# Design review: an antibody Fv against an actinomycete carrier domain

Target, a carrier domain-containing protein from Actinomycetes: MTELDDTASVVLNTLSEVLGKPIGELRAREALATHGWDSLSSLEALSRLESRLAVTLDLRAYHAAHTVTALIDLVAAAATSNAGAGRRG

Starting Fv: VH: QVQLVQSGAEVKKPGSSVKVSCKASGGTFSNYIYSWVRQAPGQGLEYLGEVDPKKDIINYNKKFKGRVTITADKSTSTAYMELSSLRSEDTAVYYCARFDYPFDDDEYDYIYWGQGTMVTVSS VL: DVVMTQSPLSLPVTLGQPASISCRSSQSLVNNKGKSLLNWFQQRPGQSPRRLIYKASIRDSGVPDRFSGSGSGTDFTLKISRVEAEDVGVYYCMQTFFLPGTFGQGTKLEIK

Structure prediction before any mutation:
Amino acid sequence: MTELDDTASVVLNTLSEVLGKPIGELRAREALATHGWDSLSSLEALSRLESRLAVTLDLRAYHAAHTVTALIDLVAAAATSNAGAGRRG
Amino acid sequence: QVQLVQSGAEVKKPGSSVKVSCKASGGTFSNYIYSWVRQAPGQGLEYLGEVDPKKDIINYNKKFKGRVTITADKSTSTAYMELSSLRSEDTAVYYCARFDYPFDDDEYDYIYWGQGTMVTVSS
Amino acid sequence: DVVMTQSPLSLPVTLGQPASISCRSSQSLVNNKGKSLLNWFQQRPGQSPRRLIYKASIRDSGVPDRFSGSGSGTDFTLKISRVEAEDVGVYYCMQTFFLPGTFGQGTKLEIK
């Protein structure tokens, strides 16, 4: 029983804040483009996510992520990879 | 017709665990979010967490992180909540709820509740 | 977590009279279409909660029209235009905009 509660909650709440969309809408429509995801909102979300979770995300993977779930998975993987080794700048 | 049928009442001793089931019918089980809420006698409603069975994402209220485990079994259309290290203040009615989120912006949200499961923790 | 604050916590009402319950959230619940993700629930003694109002002002199916919700952003009100005996119970506001979903403390409505 694997939990992603801190990471998934942070990603969903961050998207909710940046896009002005409640959690239910983000869950109902996976495609980020349907929520007004653009270069400005993606940059704002990236900044908040890296700060809140103390991670550095792979920018190529980040820009390739087109769904809510893909972002959750990307961030969760980064948080897991860096937890024991510290952060990268 | 949507129904959420919960397992029966439990009497538990402090320090033990309880696992409450919530059998869902109506619609495709994995398309919905299943949440757990409790209510101590004379107290308000308190959110415990939720599971998205399709995406395998679980979110917990951080107050209960470490003591609560929420799972879903797609093969039996059943959601579970297990609370460990029980204390007297965990005595409560435990509810499951199914949240139907709209696919478009002008549709209704629907919330369906189970009948509740009384868990009594006493020496 | 988003804090939901209800007032009053106890509401004795004479049968047939109006009732009003206030709910305030610590964060704005308005989405980009101007709808607030605020729900009102009624819990009759010994029963599961029943949703009355969603998106701050929309009555759920089967809910009598004496119940109405208003407000936006952070301040919300549930009104009962004429209290009936069957309205006895506890009323909760709940936000579903952010995780985790959070409830107000509840308002116990009693007939005096």
């Amino acid at each position: 029983m694997t939990e992603l509660d801190d990471t998934a909650s942070v990603v969903l709440n961050t998207l909710s804040e940046v896009l002005g969309k409640p959690i239910g809408e983000l869950r109902a429509r996976e495609a980020l483009a349907t929520h007004g995801w653009d270069s400005l909102s993606s940059l704002e979300a990236l900044s908040r996510l890296e700060s809140r979770l103390a991670v550095t995300l792979d920018l190529r993977a980040y820009h390739a992520a087109h769904t809510v779930t893909a972002l959750i998975d990307l961030v969760a993987a980064a948080a897991t990879s860096n937890a024991g080794a510290g952060r990268r700048g | 017709q949507v129904q959420l049928v919960q397992s029966g009442a439990e009497v538990k001793k402090p320090g033990s665990s309880v696992k409450v089931s919530c059998k869902a019918s109506g619609g495709t089980f994995s398309n919905y979010i299943y949440s757990w809420v409790r209510q101590a006698p004379g107290q308000g409603l308190e959110y415990l967490g939720e599971v998205d069975p399709k995406k395998d994402i679980i979110n917990y209220n951080k107050k209960f992180k470490g003591r609560v485990t929420i799972t879903a079994d797609k093969s039996t259309s059943t959601a579970y909540m297990e609370l460990s290290s029980l204390r007297s203040e965990d005595t409560a009615v435990y509810y499951c709820a199914r949240f139907d989120y709209p696919f478009d912006d002008d549709e209704y949200d629907y919330i369906y509740w189970g009948q509740g499961t009384m868990v009594t923790v006493s020496s | 977590d988003v804090v939901m604050t209800q007032s009053p916590l106890s509401l004795p009402v004479t049968l047939g009279q109006p009732a009003s319950i206030s709910c305030r959230s610590s964060q704005s619940l308005v989405n980009n279409k101007g709808k607030s993700l605020l729900n009102w629930f009624q819990q009759r003694p010994g029963q599961s909660p029943r949703r009355l109002i969603y998106k701050a002002s929309i009555r759920d199916s089967g809910v009598p029209d004496r119940f109405s919700g208003s407000g936006s952003g952070t301040d919300f009100t549930l009104k009962i235009s004429r209290v009936e005996a069957e309205d006895v119970g506890v009323y909760y506001c709940m936000q579903t905009f952010f995780l985790p979903g959070t409830f107000g403390q509840g308002t116990k409505l009693e007939i005096k």

Every statement about binding here was inferred from predicted structures, and neither structures nor outcomes were measured. Numbering is sequential along each chain. Binder residues are marked heavy or light, and unmarked residues are the target's.

The site spanned target helices and loops around Pro22 and Arg27. Light CDR1 and CDR3 met the stretch from Gly20 to Ile23, with light CDR3 also covering Ser9 to Ser16. Heavy CDR2 formed salt bridges with Arg27 and Glu30, and heavy CDR3 lay by Gly24 and Arg29. Each variant was built on, and compared with, the working design, meaning the best so far.

## Heavy CDR2 and neighboring loops

Mutating heavy isoleucine 57 to leucine left predicted affinity about the same, and isoleucine stayed. It had grazed Ala8 and Ile72, while leucine grazed Thr2 and Leu4, apparently exchanging one marginal contact for another.

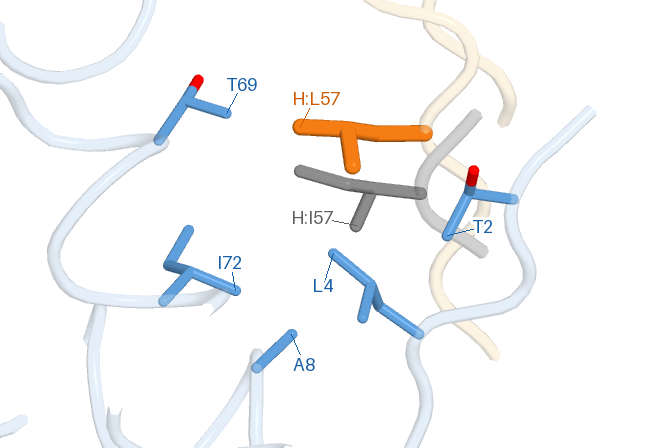
Heavy isoleucine 57 (gray) to leucine (orange), with target Thr2, Leu4, Ala8 and Ile72 in blue. These views use one predicted model apiece and draw its polar contacts as dashes; some don't hold up in repeat predictions, and the text doesn't count them.

A variant combining heavy isoleucine 33 to glycine, heavy phenylalanine 103 to aspartate and light leucine 99 to histidine was predicted to bind worse and was dropped. Heavy Ile33 had rested on Arg27, and the heavy Phe103 backbone had bonded to Arg29. Light Leu99 had covered Ser9, Leu12 and Ile23. Lost hydrophobic packing was a plausible cause, but the variant could not be placed reliably and no single mutation could be blamed.

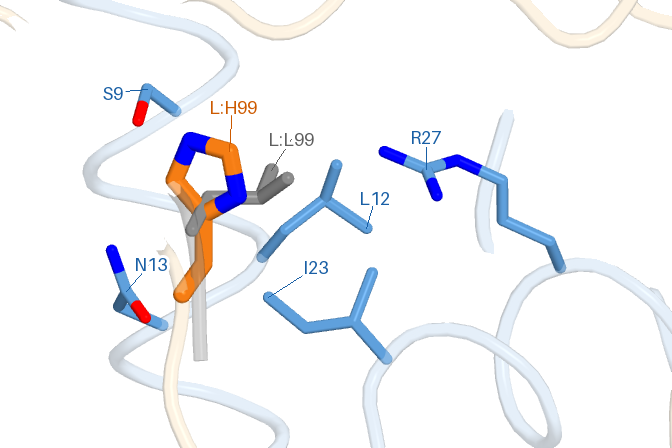
Light leucine 99 to histidine, with target Ser9, Leu12, Asn13 and Ile23.

Together, heavy isoleucine 33 to valine, heavy asparagine 59 to leucine and light phenylalanine 98 to asparagine were expected to reduce affinity and were discarded. The original residues had, respectively, touched Arg27, hydrogen-bonded to Ser9 and lain against Ser16. Leucine lacks a side-chain hydrogen-bonding group, but the modelled complex was too uncertain to show which change mattered.

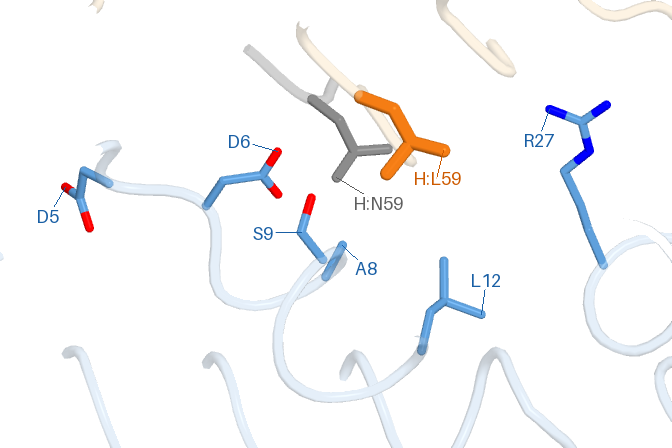
Heavy asparagine 59 to leucine, with target Ala8, Ser9 and Leu12.

## Light CDR1 and heavy CDR3

Light asparagine 31 to tyrosine was expected to enhance affinity greatly, and this variant became the working design. Tyrosine kept the Pro22 contact but gave up a hydrogen bond to Glu25. Light Asn32 lost its contacts with Gly20 and Lys21, and heavy Asp105 no longer sat near the like-charged Glu25. Aromatic rings pack well against proline, which may have helped, although the contacts did not explain so large a gain.

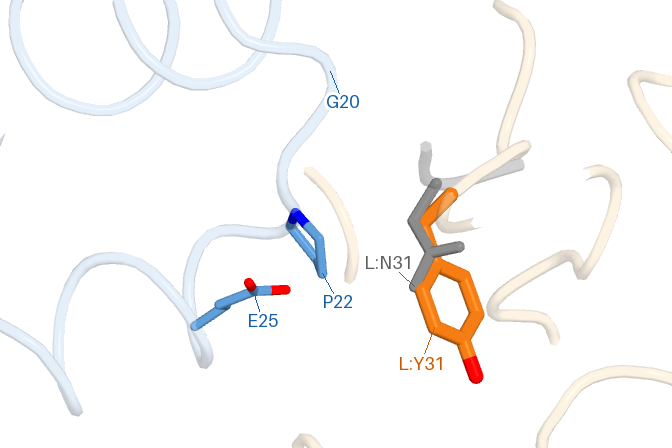
Light asparagine 31 to tyrosine, with target Gly20, Pro22 and Glu25.

With heavy phenylalanine 103 to glutamate, light tyrosine 31 to serine and light leucine 37 to tyrosine, the Fv was predicted to bind better, and all three were carried forward. Heavy residue 103 lost its packing against Ala28, and light Ser31 only brushed Gly20 and Pro22. Light Tyr37 took over leucine's contact with Pro22, perhaps replacing the ring removed from light position 31. Heavy Ile57 also gained contact with Leu4, and heavy Ile58 made backbone hydrogen bonds with Thr2 and Leu4. The credit belonged to the set.

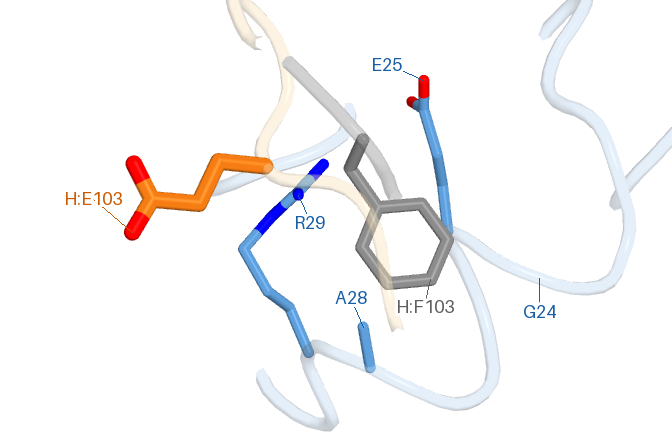
Heavy phenylalanine 103 to glutamate, with target Glu25, Ala28 and Arg29.

Heavy aspartate 104 to tyrosine made no clear difference to predicted binding and was not kept. Aspartate had skimmed Glu25 and Arg29, whereas tyrosine lay against Arg29. The loss of heavy-chain contacts with Thr2 and Leu4 may have offset that gain.

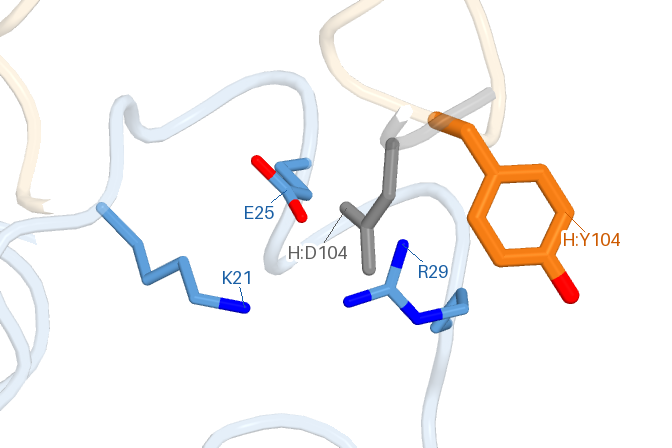
Heavy aspartate 104 to tyrosine, with target Lys21, Glu25 and Arg29.

Changing light tyrosine 37 to glutamine was expected to reduce affinity, so tyrosine remained. Both touched Pro22, but a flexible amide probably offered proline a poorer surface than a flat ring. Some heavy CDR2 contacts with Thr2 and Leu4 also disappeared.

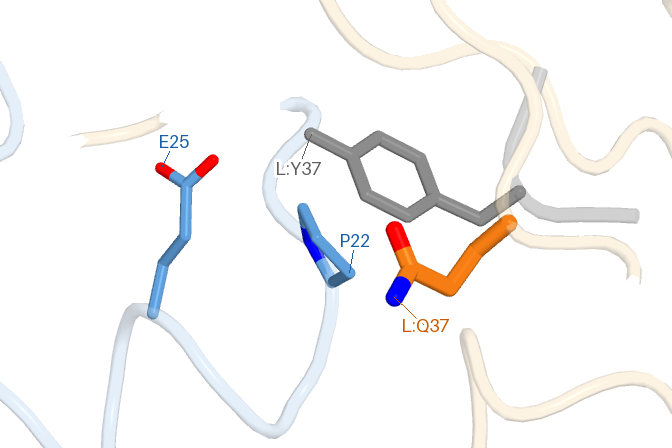
Light tyrosine 37 to glutamine, with target Pro22 and Glu25.

## The charged patch at Glu25, Arg27 and Glu30

The variant carrying heavy lysine 55 to tyrosine, light serine 31 to histidine and light leucine 99 to tyrosine was predicted to bind worse and was set aside. Heavy Tyr55 reached Leu12, Arg27, Val68 and Ile72, light His31 hydrogen-bonded to Glu25, and light Tyr99 added contact with Ser9. However, the Fv shifted on the target, heavy Glu50 lost its salt bridge to Arg27, and the bridge from heavy position 55 to Glu30 became a hydrogen bond. The added contacts seemingly did not repay those charge pairs, though the mutations were not separated.

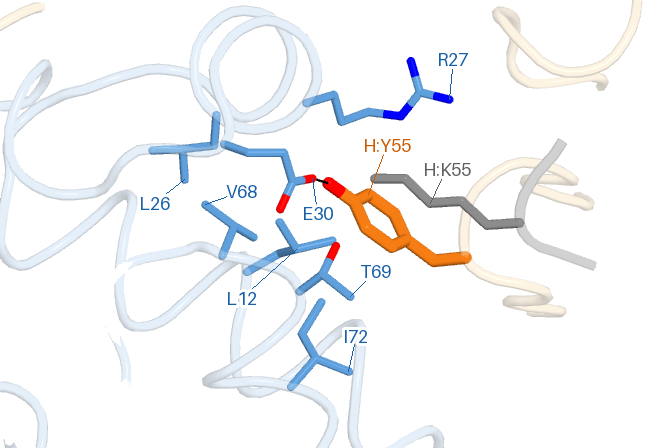
Heavy lysine 55 to tyrosine, with the old binder laid onto the new pose beside target Leu12, Arg27, Glu30, Val68 and Ile72.

## Light CDR3 at the Pro22 loop

Light phenylalanine 97 to leucine was expected to reduce affinity sharply and was rejected. The ring had nestled against Ser16, Gly20, Lys21 and Pro22, while the backbone hydrogen-bonded to that of Ile23. No dependable structure emerged with leucine, which suggested that hydrophobicity alone was insufficient.

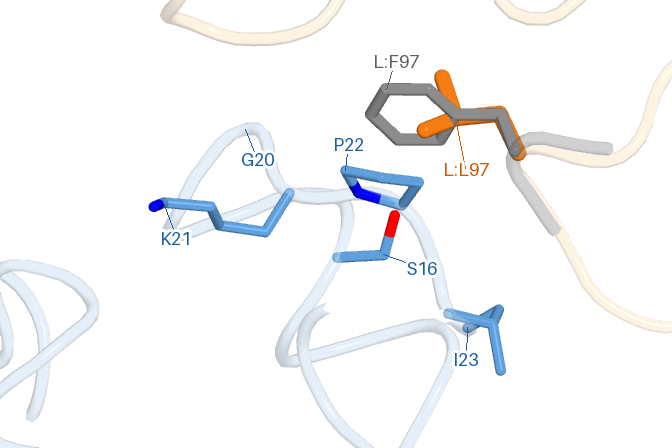
Light phenylalanine 97 to leucine, with target Ser16 and Gly20 to Ile23.

After mutation of light phenylalanine 97 to valine, the Fv was predicted to bind far worse, and the working design stood. Valine preserved the Ile23 backbone bond and the Pro22 contact but seemed too short to reach Ser16, Gly20 and Lys21.

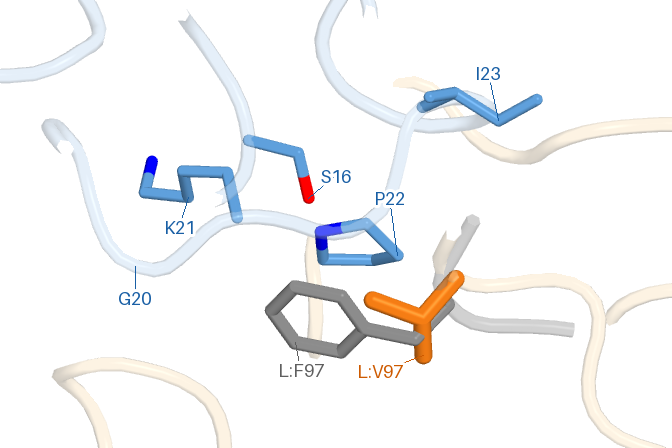
Light phenylalanine 97 to valine, with target Ser16 and Gly20 to Ile23.

Light phenylalanine 97 to glutamate gave a variant predicted to bind much worse, which was not retained. Its placement was uncertain, but putting a carboxylate where the ring had packed would probably cost both contact surface and hydration.

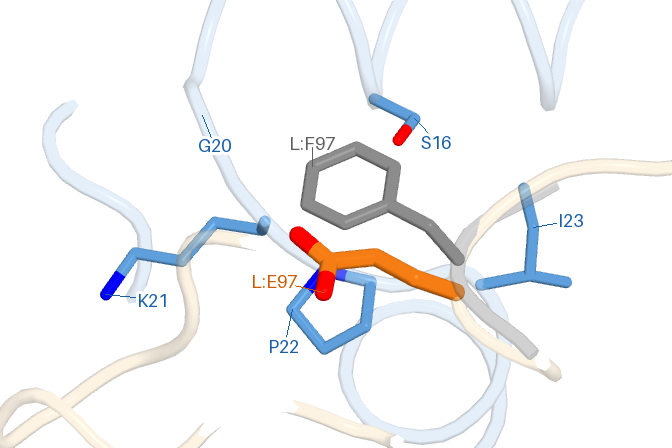
Light phenylalanine 97 to glutamate, with target Ser16 and Gly20 to Ile23.

For light phenylalanine 97 to tryptophan, a large reduction in affinity was expected, and phenylalanine stayed. Tryptophan still covered Gly20, Lys21 and Pro22 but lost Ser16 and the Ile23 backbone bond. The larger ring apparently could not fit while preserving that backbone pairing.

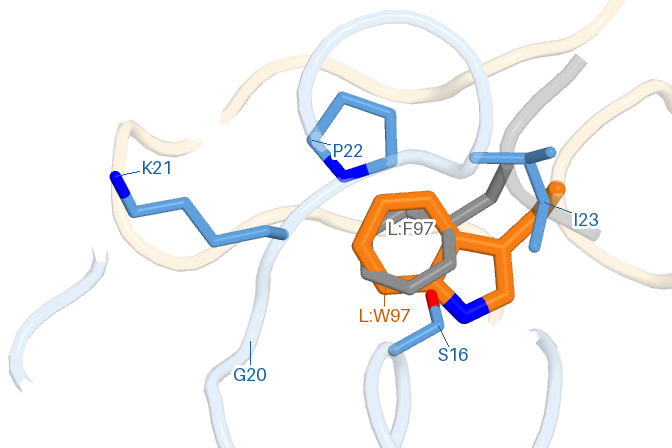
Light phenylalanine 97 to tryptophan, with target Ser16 and Gly20 to Ile23.

## Heavy CDR2 and light CDR3 along the helices

Heavy glutamate 50 to aspartate was expected to enhance affinity and entered the working design. The Arg27 salt bridge survived, heavy Ile57 gained packing against Thr69 and Ile72, and heavy Asn59 added a bond to the Ser9 backbone. Contacts with Met1 and Thr2 were lost. The shorter acid may have let the loop settle closer to the helices.

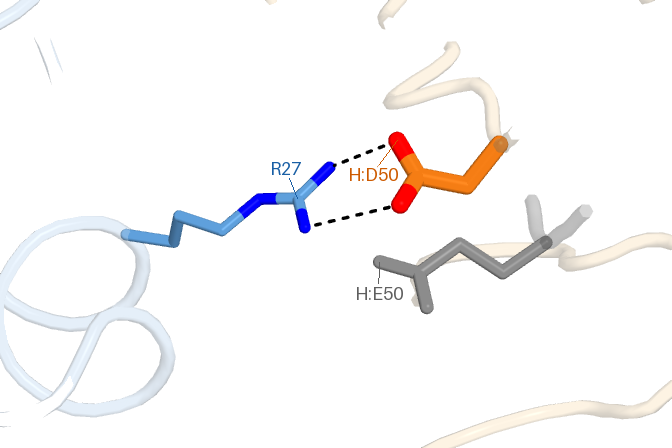
Heavy glutamate 50 to aspartate, with target Arg27.

With light phenylalanine 98 to leucine, predicted affinity was essentially unchanged, as was the working design. The ring had spanned Asn13, Ser16 and Glu17, while leucine reached only Asn13. Light Lys33 gained a salt bridge to Glu25 but approached the like-charged Arg29. The ring's extra coverage appeared dispensable.

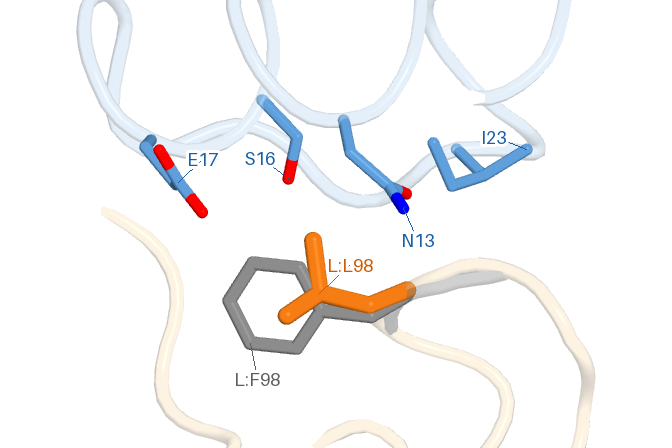
Light phenylalanine 98 to leucine, with target Asn13, Ser16 and Glu17.

Heavy asparagine 59 to phenylalanine was predicted to be roughly neutral and was left out. Hydrogen bonds to Ser9 gave way to packing against Leu4. Neighboring heavy residues gained contacts with the target's N-terminus, while heavy Lys55 lost its Glu30 salt bridge, in what looked like an even trade.

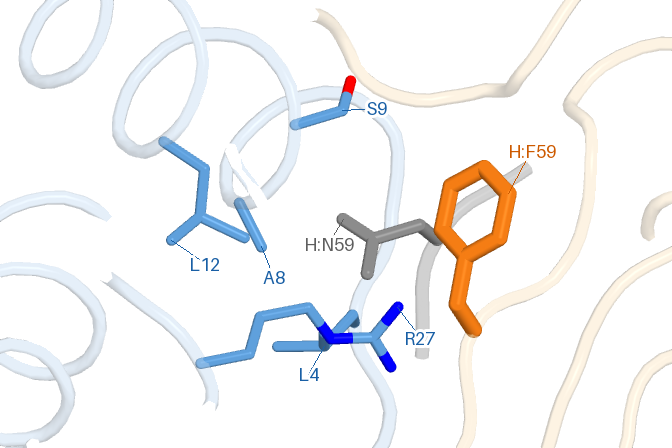
Heavy asparagine 59 to phenylalanine, with target Leu4, Ala8 and Ser9.

Mutating light glycine 101 to leucine produced a variant predicted to bind better, which became the working design. Neither residue made steady contact with the target, and light Leu99 lost its Leu12 contact, so the interface did not explain the gain. Leucine might have stiffened light CDR3 or filled space within the Fv.

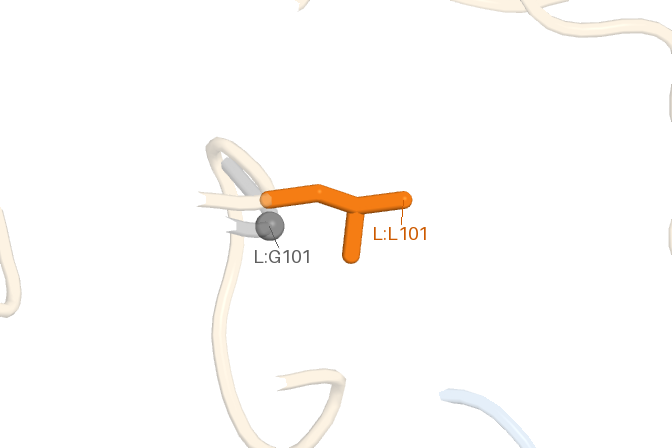
Light glycine 101 to leucine, with no target residue near enough to draw.

## The interface as a whole

The best design overall: VH: QVQLVQSGAEVKKPGSSVKVSCKASGGTFSNYIYSWVRQAPGQGLEYLGDVDPKKDIINYNKKFKGRVTITADKSTSTAYMELSSLRSEDTAVYYCARFDYPEDDDEYDYIYWGQGTMVTVSS VL: DVVMTQSPLSLPVTLGQPASISCRSSQSLVSNKGKSYLNWFQQRPGQSPRRLIYKASIRDSGVPDRFSGSGSGTDFTLKISRVEAEDVGVYYCMQTFFLPLTFGQGTKLEIK

It was predicted to bind far better than the start, with a confidently modelled interface. It differed by heavy Asp50 and Glu103 and light Ser31, Tyr37 and Leu101. In this model, heavy Glu103 lay against Ala28 and Arg29.

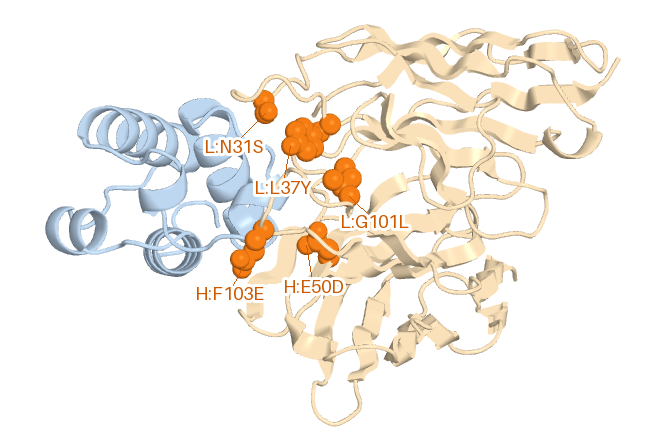
The final complex, with the target pale blue, the binder pale orange and side chains that differ from the start as orange spheres.

The predictions most clearly favored phenylalanine at light 97, fitted against Lys21 and Pro22 with its backbone paired to Ile23. Smaller, larger and charged replacements all fared far worse. They also favored an aromatic side chain from light CDR1 on Pro22, here light Tyr37, and leucine over glycine at light 101. On the heavy chain, they preferred a short acid at position 50 facing Arg27, while heavy Lys55 supplied the partner for Glu30.

Heavy positions 57, 59 and 104 and light position 98 each tolerated the single mutation tried. Heavy Ile33, heavy Lys55 and light Leu99 were changed only in combinations predicted to bind worse, so keeping them was prudent rather than shown to be necessary. The predictions argued against stripping hydrophobic packing from several loops at once, and against adding bulk that shifted the Fv and broke its salt bridges to Arg27 and Glu30.